Side-chain replacements in a nanobody against an Acidihalobacter lipocalin-like protein

A lone phenylalanine stands among the leucines on the helical side of the site studied here, on a lipocalin-like domain-containing protein from Acidihalobacter. The site also includes strands bearing two glutamates, and a short loop. All structures and outcomes below come from a structure prediction model, and real binding may differ.

Target sequence: MRAWYRGFGLLGLLGALLLGGCAAHNPLLGQWTFERYSGGGDLGSVLGGLAAPFSKGTTVEFTSSTMIVSQGDQKSRIAVDHYDIKGNRVTVWLKSTPSVIRAETYVVSDDGQSISHELAGSGMNEVFTRKPGA

Starting nanobody: QVQLQESGGGLVQAGGSLRLSCAASGSISSRIFMGWYRQAPGKEREFVAAIVTKRKIIYADSVKGRFTISRDNAKNTVYLQMNSLKPEDTAVYYCAVFIIGLRSPFYWGQGTQVTVSS

In silico complex, binder last:
Amino acid sequence: MRAWYRGFGLLGLLGALLLGGCAAHNPLLGQWTFERYSGGGDLGSVLGGLAAPFSKGTTVEFTSSTMIVSQGDQKSRIAVDHYDIKGNRVTVWLKSTPSVIRAETYVVSDDGQSISHELAGSGMNEVFTRKPGA
Amino acid sequence: QVQLQESGGGLVQAGGSLRLSCAASGSISSRIFMGWYRQAPGKEREFVAAIVTKRKIIYADSVKGRFTISRDNAKNTVYLQMNSLKPEDTAVYYCAVFIIGLRSPFYWGQGTQVTVSS
Repeated sequence: MRAWYRGFGLLGLLGALLLGGCAAHNPLLGQWTFERYSGGGDLGSVLGGLAAPFSKGTTVEFTSSTMIVSQGDQKSRIAVDHYDIKGNRVTVWLKSTPSVIRAETYVVSDDGQSISHELAGSGMNEVFTRKPGA
Repeated sequence: QVQLQESGGGLVQAGGSLRLSCAASGSISSRIFMGWYRQAPGKEREFVAAIVTKRKIIYADSVKGRFTISRDNAKNTVYLQMNSLKPEDTAVYYCAVFIIGLRSPFYWGQGTQVTVSS
């Protein structure tokens, strides 16, 4: 069984996982691509249909310190103050300015491949999927 | 940035009427929706009525035929005429605007209380 041992680099991977496991696990980290709007009933379907073309191609990346929103040629970088992690529910606290902090809450799917973010109590959600090969 | 101010809430007997107003200020040229949500105690916020773009009006099934939404573009104001009010219409009513292209596209007013007594 030497191929698994050599090809995988198990000690390096375990070392990385152990270091990540010693810090709070954050399933929101990584890159995500806008997929669709969902929820909100009849109004949500209408607004989602009108808004989706403007959200197509949007990506969001979460790092330990930055949220990066990209669409076309435009990038926005927003500093992260901290994350609150409660299972698959992750709240990111964003520094809009040095004195203004805002929160966004994401629900991560059980398989870690999609996230949803409710738009300000509307019942509508932005749904993103994890970028392949990230 | 958009600021919204609701008015016109109050106490009314079942079968009565109220008219809510929502005045919008700030940059609103890109909005596609102006309308109303409501939240009763212990319940989630729910959609009531909206004007989406120029001419499309959407009502929640529970208010169709009783509520009428209208807009005064000169005053940047939307109105909700509520007729045949029922105790189940008791809620805080919130004005809302949805603006395409913003990272946080929903803007909300502070709410106005409507109480319908039986």

Numbering is sequential along each chain and follows no antibody scheme. At the start, binder residues from all three CDRs and the framework cover the target's helical Leu43, Val46, Leu47, Leu50, Ala51 and Phe54, while CDR3 also reaches the strands and loop. Each mutant is made from, and compared with, the parent sequence, meaning the best design so far.

The first mutant combines Thr53→Leu in CDR2 with Arg103→Lys and Phe106→Ile in CDR3. Thr53 grazes target Leu50, Arg103 forms salt bridges with target Glu104 and Glu126 and a hydrogen bond with target Tyr106, and Phe106 lies against target Leu119, Ser122 and Met124. The result is a large predicted loss. No reliable pose emerges; lysine may be unable to match arginine's spread of polar contacts, but its effect is not isolated.

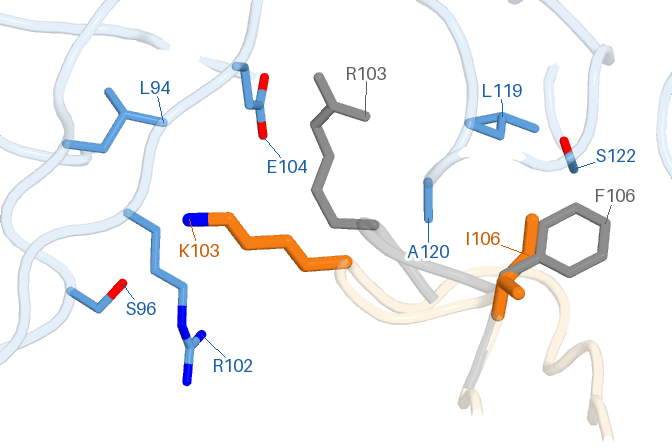
Arg103→Lys and Phe106→Ile are overlaid on the earlier pose near target Glu104, Leu119 and Ser122, with old side chains gray, new ones orange and target residues blue. Here and below, any dashes link polar atoms that lie close in one sampled model; the text counts only contacts that most of the models share.

Phe33→Tyr in CDR1 is next paired with Phe106→Ile. Phe33 rests on target Leu43 and Leu47, and Phe106 on the target's loop. This mutant is predicted to bind worse, and its placement is uncertain. A hydroxyl among leucines or the removal of a ring from the loop could be responsible.

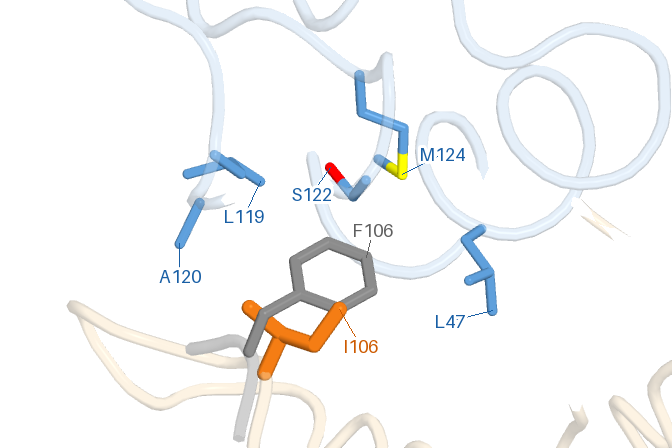
Phe106→Ile is shown with target Leu47, Leu119, Ser122 and Met124.

Phe33→Ile and Ile100→Asp alter the binder's contacts with the target's helical leucines and Phe54, respectively. A large predicted loss follows. The complex cannot be modelled with confidence, though a carboxylate would plausibly be costly to bury against a phenylalanine.

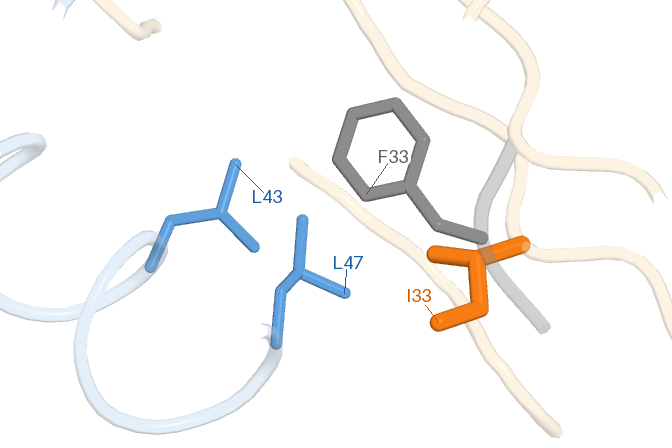
Phe33→Ile is overlaid on the earlier pose beside target Leu43 and Leu47.

Ile32→Phe, Phe33→Met and Phe106→Tyr come together. Ile32 touches target Leu47 and Leu50, while the two phenylalanines meet the helical leucines and the loop. Binding is predicted to be far worse. With no dependable pose the cause is unclear, but broadly hydrophobic character alone seems insufficient.

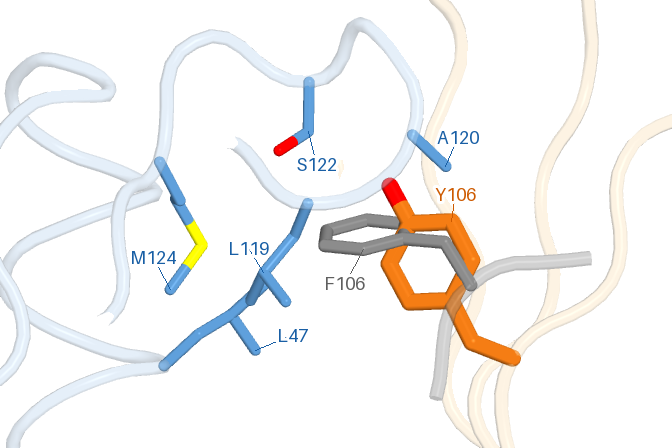
Phe106→Tyr is overlaid on the earlier pose among target Leu47, Leu119, Ser122 and Met124.

Leu102→Phe and Ser104→Ala change two CDR3 residues that have no consistent target contact. The pair gives a predicted gain and enters the parent sequence. Phe102 now lies against target Thr58 and Val69, and Ala104 brushes target Tyr37, Ala51 and Leu119. The added nonpolar contact probably outweighs binder Pro105 leaving target Leu119 and binder Arg103 approaching the like-charged target Arg102.

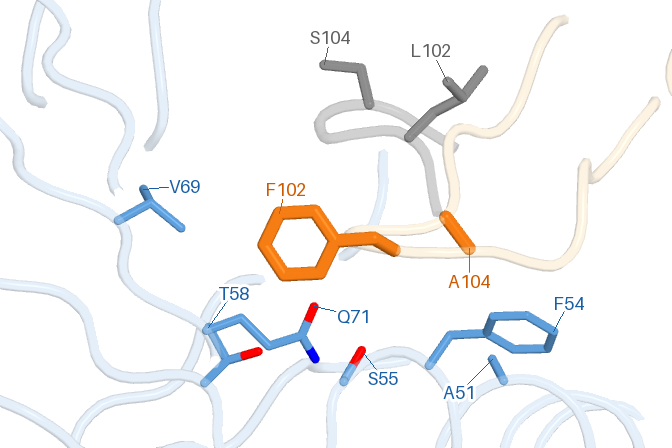
Leu102→Phe and Ser104→Ala are shown near target Ala51, Thr58 and Val69, with the old binder overlaid on the new pose.

The next mutant carries Lys56→Ile, Ile100→Val and Pro105→Arg. In the parent sequence, Lys56 skims target Val46, Ile100 contacts target Leu50, Ala51 and Phe54, and Pro105 has no stable partner. The predicted gain is large, and all three replacements are kept. Val100 retains target Ala51 and Phe54, Ile56 makes no lasting contact, and Arg105 sits near the positive target Arg102. These side chains explain little. The likelier source is the CDR3 backbone, which now hydrogen-bonds to target Ser55 through Gly101 and Phe102, and to target Thr58 through Phe102.

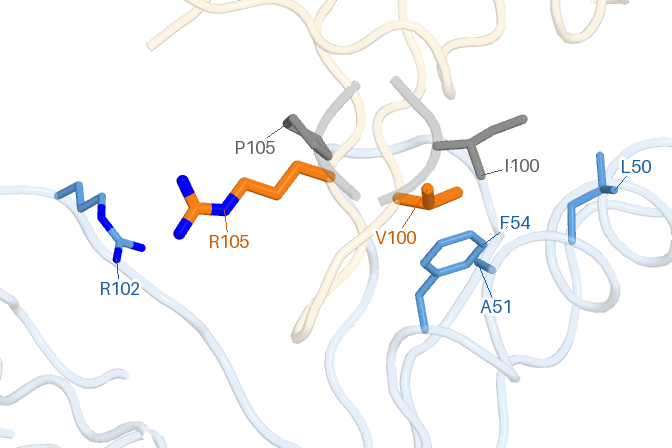
Ile100→Val and Pro105→Arg are shown with target Leu50, Ala51, Phe54 and Arg102.

Phe33→Gly removes the ring lying on target Leu43 and Leu47, while Lys54→Glu reverses a CDR2 charge with no regular target contact. This mutant is predicted to bind far worse. Neither new residue engages the target. Binder Tyr37 gains contact with target Leu43, and binder Val52 and Ile56 with target Val46, but the backbone bonds to target Ser55 and Thr58 disappear. That may explain the loss, without showing which replacement causes it.

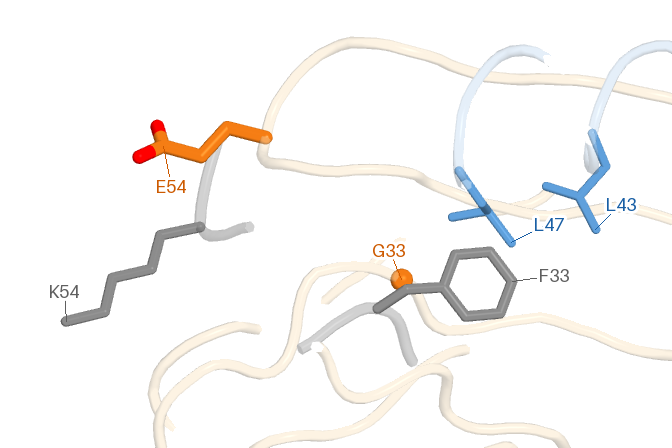
Phe33→Gly and Lys54→Glu are shown with target Leu43 and Leu47.

Val100→Gly and Phe106→Ile shrink two CDR3 side chains. Val100 touches target Ala51 and Phe54, and Phe106 now spans target Leu47, Leu119, Ser122 and Met124. Together they bring a large predicted loss. Gly100 loses hold of the target, Ile106 keeps only target Leu119, and the bonds to target Ser55 break. Reduced packing on both flanks probably leaves the CDR3 tip poorly supported.

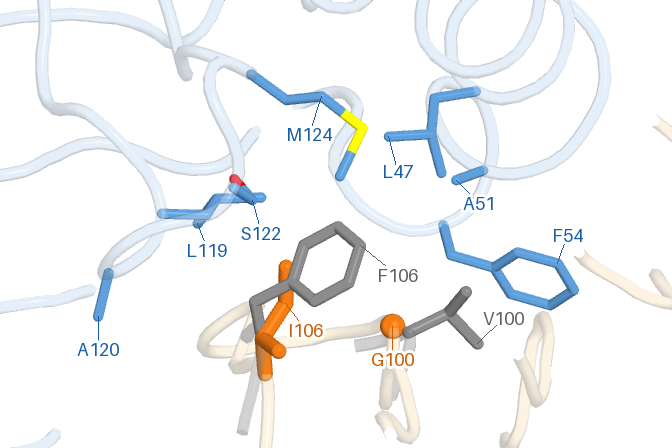
Val100→Gly and Phe106→Ile are shown with target Ala51, Phe54, Leu119 and Met124.

Phe98→Tyr accompanies Gly101→Pro. Phe98 sits against target Leu47, Ala51 and Met124, and the Gly101 backbone bonds to target Ser55. Predicted binding is much worse. Tyr98 keeps target Ala51 but trades its other partners for Leu119, and Pro101 merely grazes target Phe54. Proline restricts the backbone and lacks an amide hydrogen, either of which could cost the bond; the tyrosine hydroxyl may also suit its nonpolar surroundings poorly.

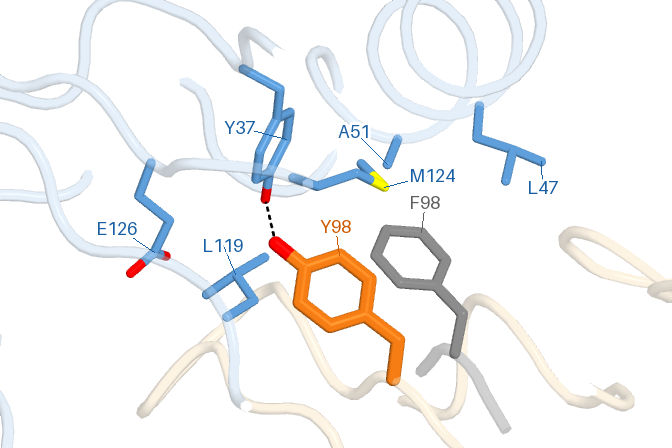
Phe98→Tyr is shown among target Leu47, Ala51, Leu119 and Met124.

Another mutant joins Arg31→Ile, Gly101→Asp and Ala104→Pro. Arg31 leans on target Phe54, Gly101 bonds to target Ser55, and Ala104 both touches target Tyr37 and bonds to it through the backbone. The outcome is a large predicted loss. Ile31 has no stable contact, Asp101 only brushes target Phe54, and Pro104 meets target Ala51 instead of Tyr37. Binder Phe102 also loses its backbone bonds, suggesting a distorted CDR3 tip.

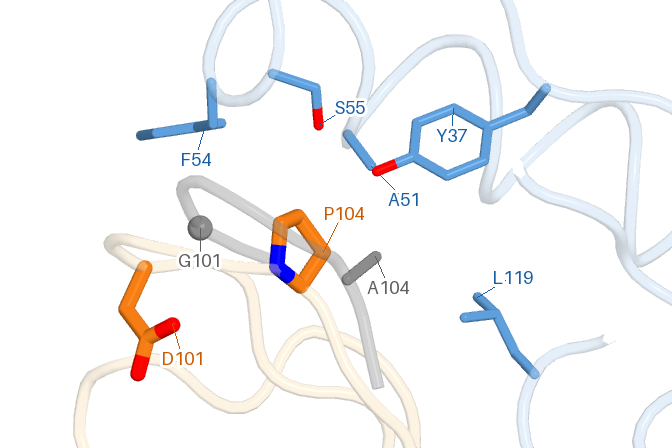
Gly101→Asp and Ala104→Pro are shown with target Tyr37, Ala51, Phe54 and Ser55.

Phe33→Ile is combined with Phe102→Trp and Ala104→Lys. Phe33 covers the helical leucines, Phe102 touches target Gln71 and Gln74 while bonding to target Ser55 and Thr58, and Ala104 meets target Tyr37. The mutant is predicted to bind far worse and has no trustworthy pose. Crowding by the larger CDR3 side chains is one possible reason.

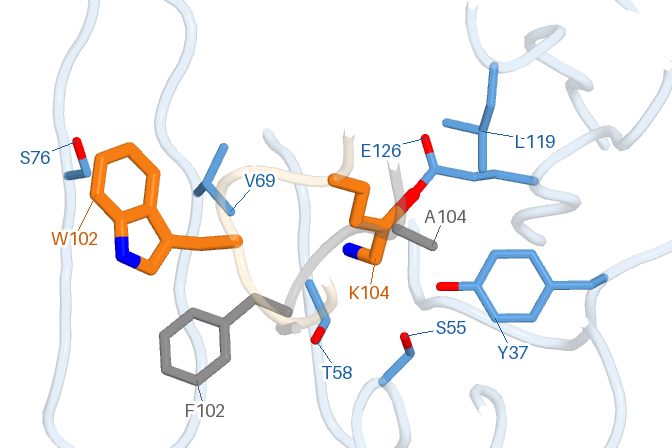
Phe102→Trp and Ala104→Lys are shown with target Tyr37, Ser55, Thr58 and Val69.

Gly101→Asp and Ala104→Arg put charges on the small residues bonded to target Ser55 and Tyr37. A large predicted loss results. Arg104 touches target Tyr37 and forms a salt bridge with target Glu126, but the pose shifts, Asp101 has no firm contact, and the backbone bonds to target Ser55 and Tyr37 vanish. The new ion pair apparently cannot compensate.

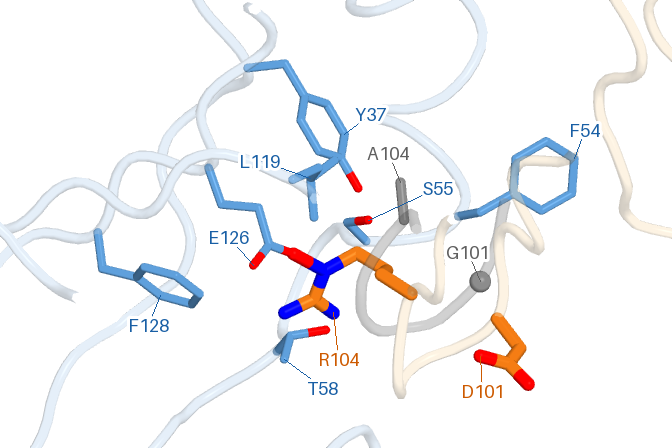
Gly101→Asp and Ala104→Arg are shown with target Tyr37, Ser55 and Glu126.

In CDR1, Arg31→Tyr and Phe33→Leu replace the residues on target Phe54 and on target Leu43 and Leu47. Predicted binding is essentially unchanged, and the parent sequence stays. Tyr31 makes no persistent contact, while Leu33 keeps both leucines, suggesting that binder position 33 need not be aromatic.

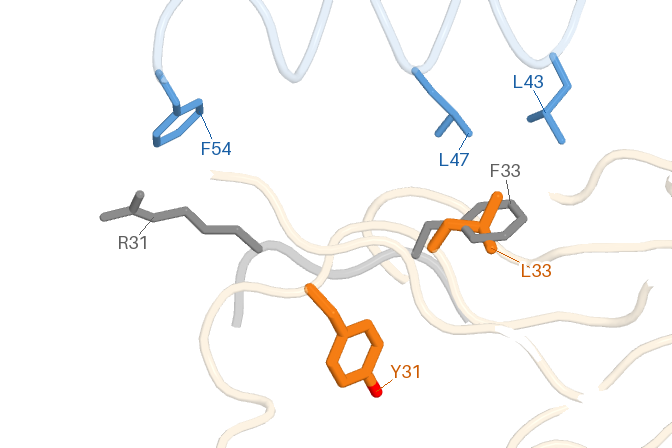
Arg31→Tyr and Phe33→Leu are shown with target Leu43, Leu47 and Phe54.

Arg31→Tyr, Phe33→Trp and Phe106→Tyr alter the same CDR1 contacts along with the ring spanning target Leu47 and the loop. Here the predicted loss is large. Tyr31 again lacks a partner, Trp33 keeps only target Leu47, and binder Tyr106 loses target Leu47 and Met124. The bonds to target Ser55 go, as does one from binder Arg103 to target His117. Since Tyr31 is tolerated alongside Leu33, added bulk or polarity at 33 or 106 is the likelier cause.

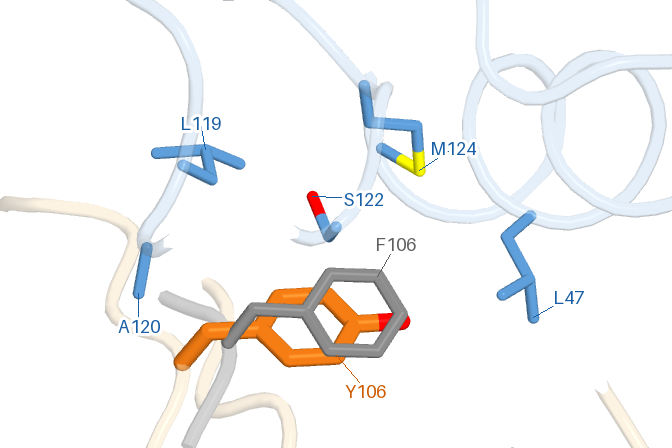
Phe106→Tyr is shown with target Leu47, Leu119, Ser122 and Met124.

Lys54→Glu, Gly101→Phe and Ala104→Pro change one binder residue without regular contacts and the two bonded to target Ser55 and Tyr37. The combination is predicted to bind much worse. Glu54 and Phe101 find no stable partner, and Pro104 touches target Tyr37 and Glu126 without the backbone bond. Binder Phe102 loses its bonds too, again suggesting that the CDR3 tip cannot keep its shape.

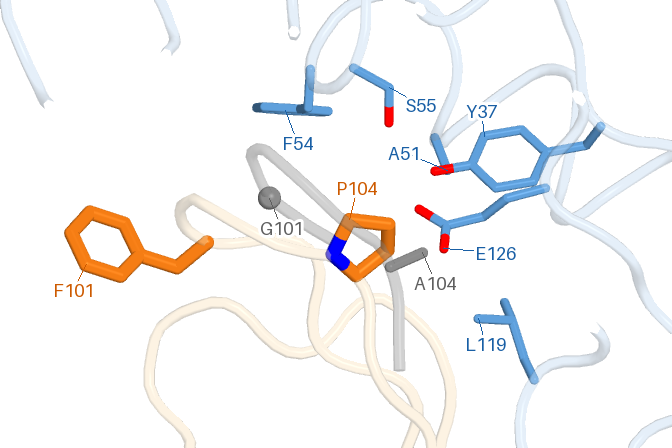
Gly101→Phe and Ala104→Pro are shown with target Tyr37, Phe54, Ser55 and Glu126.

Arg31→Ile and Phe33→Gly replace the side chains resting on target Phe54 and on target Leu43 and Leu47. This mutant is predicted to bind better and becomes the parent sequence. Neither new residue holds a target contact, but binder Tyr37 and Ala50 now reach target Leu43, and binder Val52 reaches target Val46. Removing the ring may let these neighbors close in. The CDR3 backbone bonds survive, unlike when Gly33 accompanies Glu54, so the value of this glycine appears to depend on the replacement made with it.

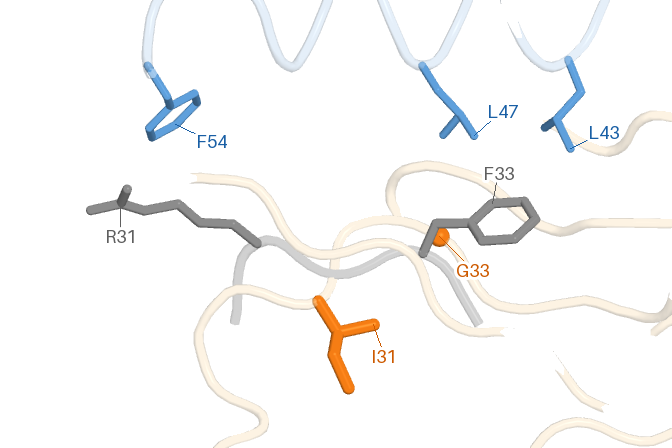
Arg31→Ile and Phe33→Gly are shown with target Leu43, Leu47 and Phe54.

The best design overall carries Arg31→Ile, Phe33→Gly, Lys56→Ile, Ile100→Val, Leu102→Phe, Ser104→Ala and Pro105→Arg. It is predicted to bind far better than the starting nanobody, with a confidently modelled interface.

Final sequence: QVQLQESGGGLVQAGGSLRLSCAASGSISSIIGMGWYRQAPGKEREFVAAIVTKRIIIYADSVKGRFTISRDNAKNTVYLQMNSLKPEDTAVYYCAVFIVGFRARFYWGQGTQVTVSS

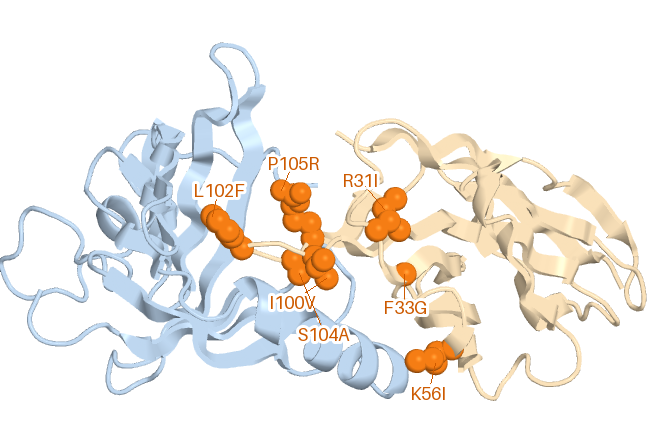
The final complex shows the target in pale blue and the binder in pale orange, with side chains that differ from the start as orange spheres.

The predictions favor a binder that covers the target's helical leucines and valine with largely nonpolar surface, here from binder Ile32, Tyr37, Phe47, Ala50, Val52, Thr53 and Ile58. Binder position 33 can be leucine or, in a suitable context, glycine. In CDR3, they favor Phe98 and Phe106 bridging target Leu47 and Met124, and a modest hydrophobic residue at 100 against target Phe54. Binder Arg103 pairs with target Glu104 and Glu126, and binder Trp108, never varied, holds the loop at target Ala120.

At the CDR3 tip, the favored residues are Gly101, Phe102 and Ala104, whose backbones bond to target Ser55, Thr58 and Tyr37. Although no replacement is tested alone, the predictions argue against aspartate or glycine at binder position 100, isoleucine or tyrosine at 106, glutamate at 54, and proline, bulk or charge at 101 or 104. Every modelled pose that gives up a backbone bond to target Ser55 comes with a large predicted loss.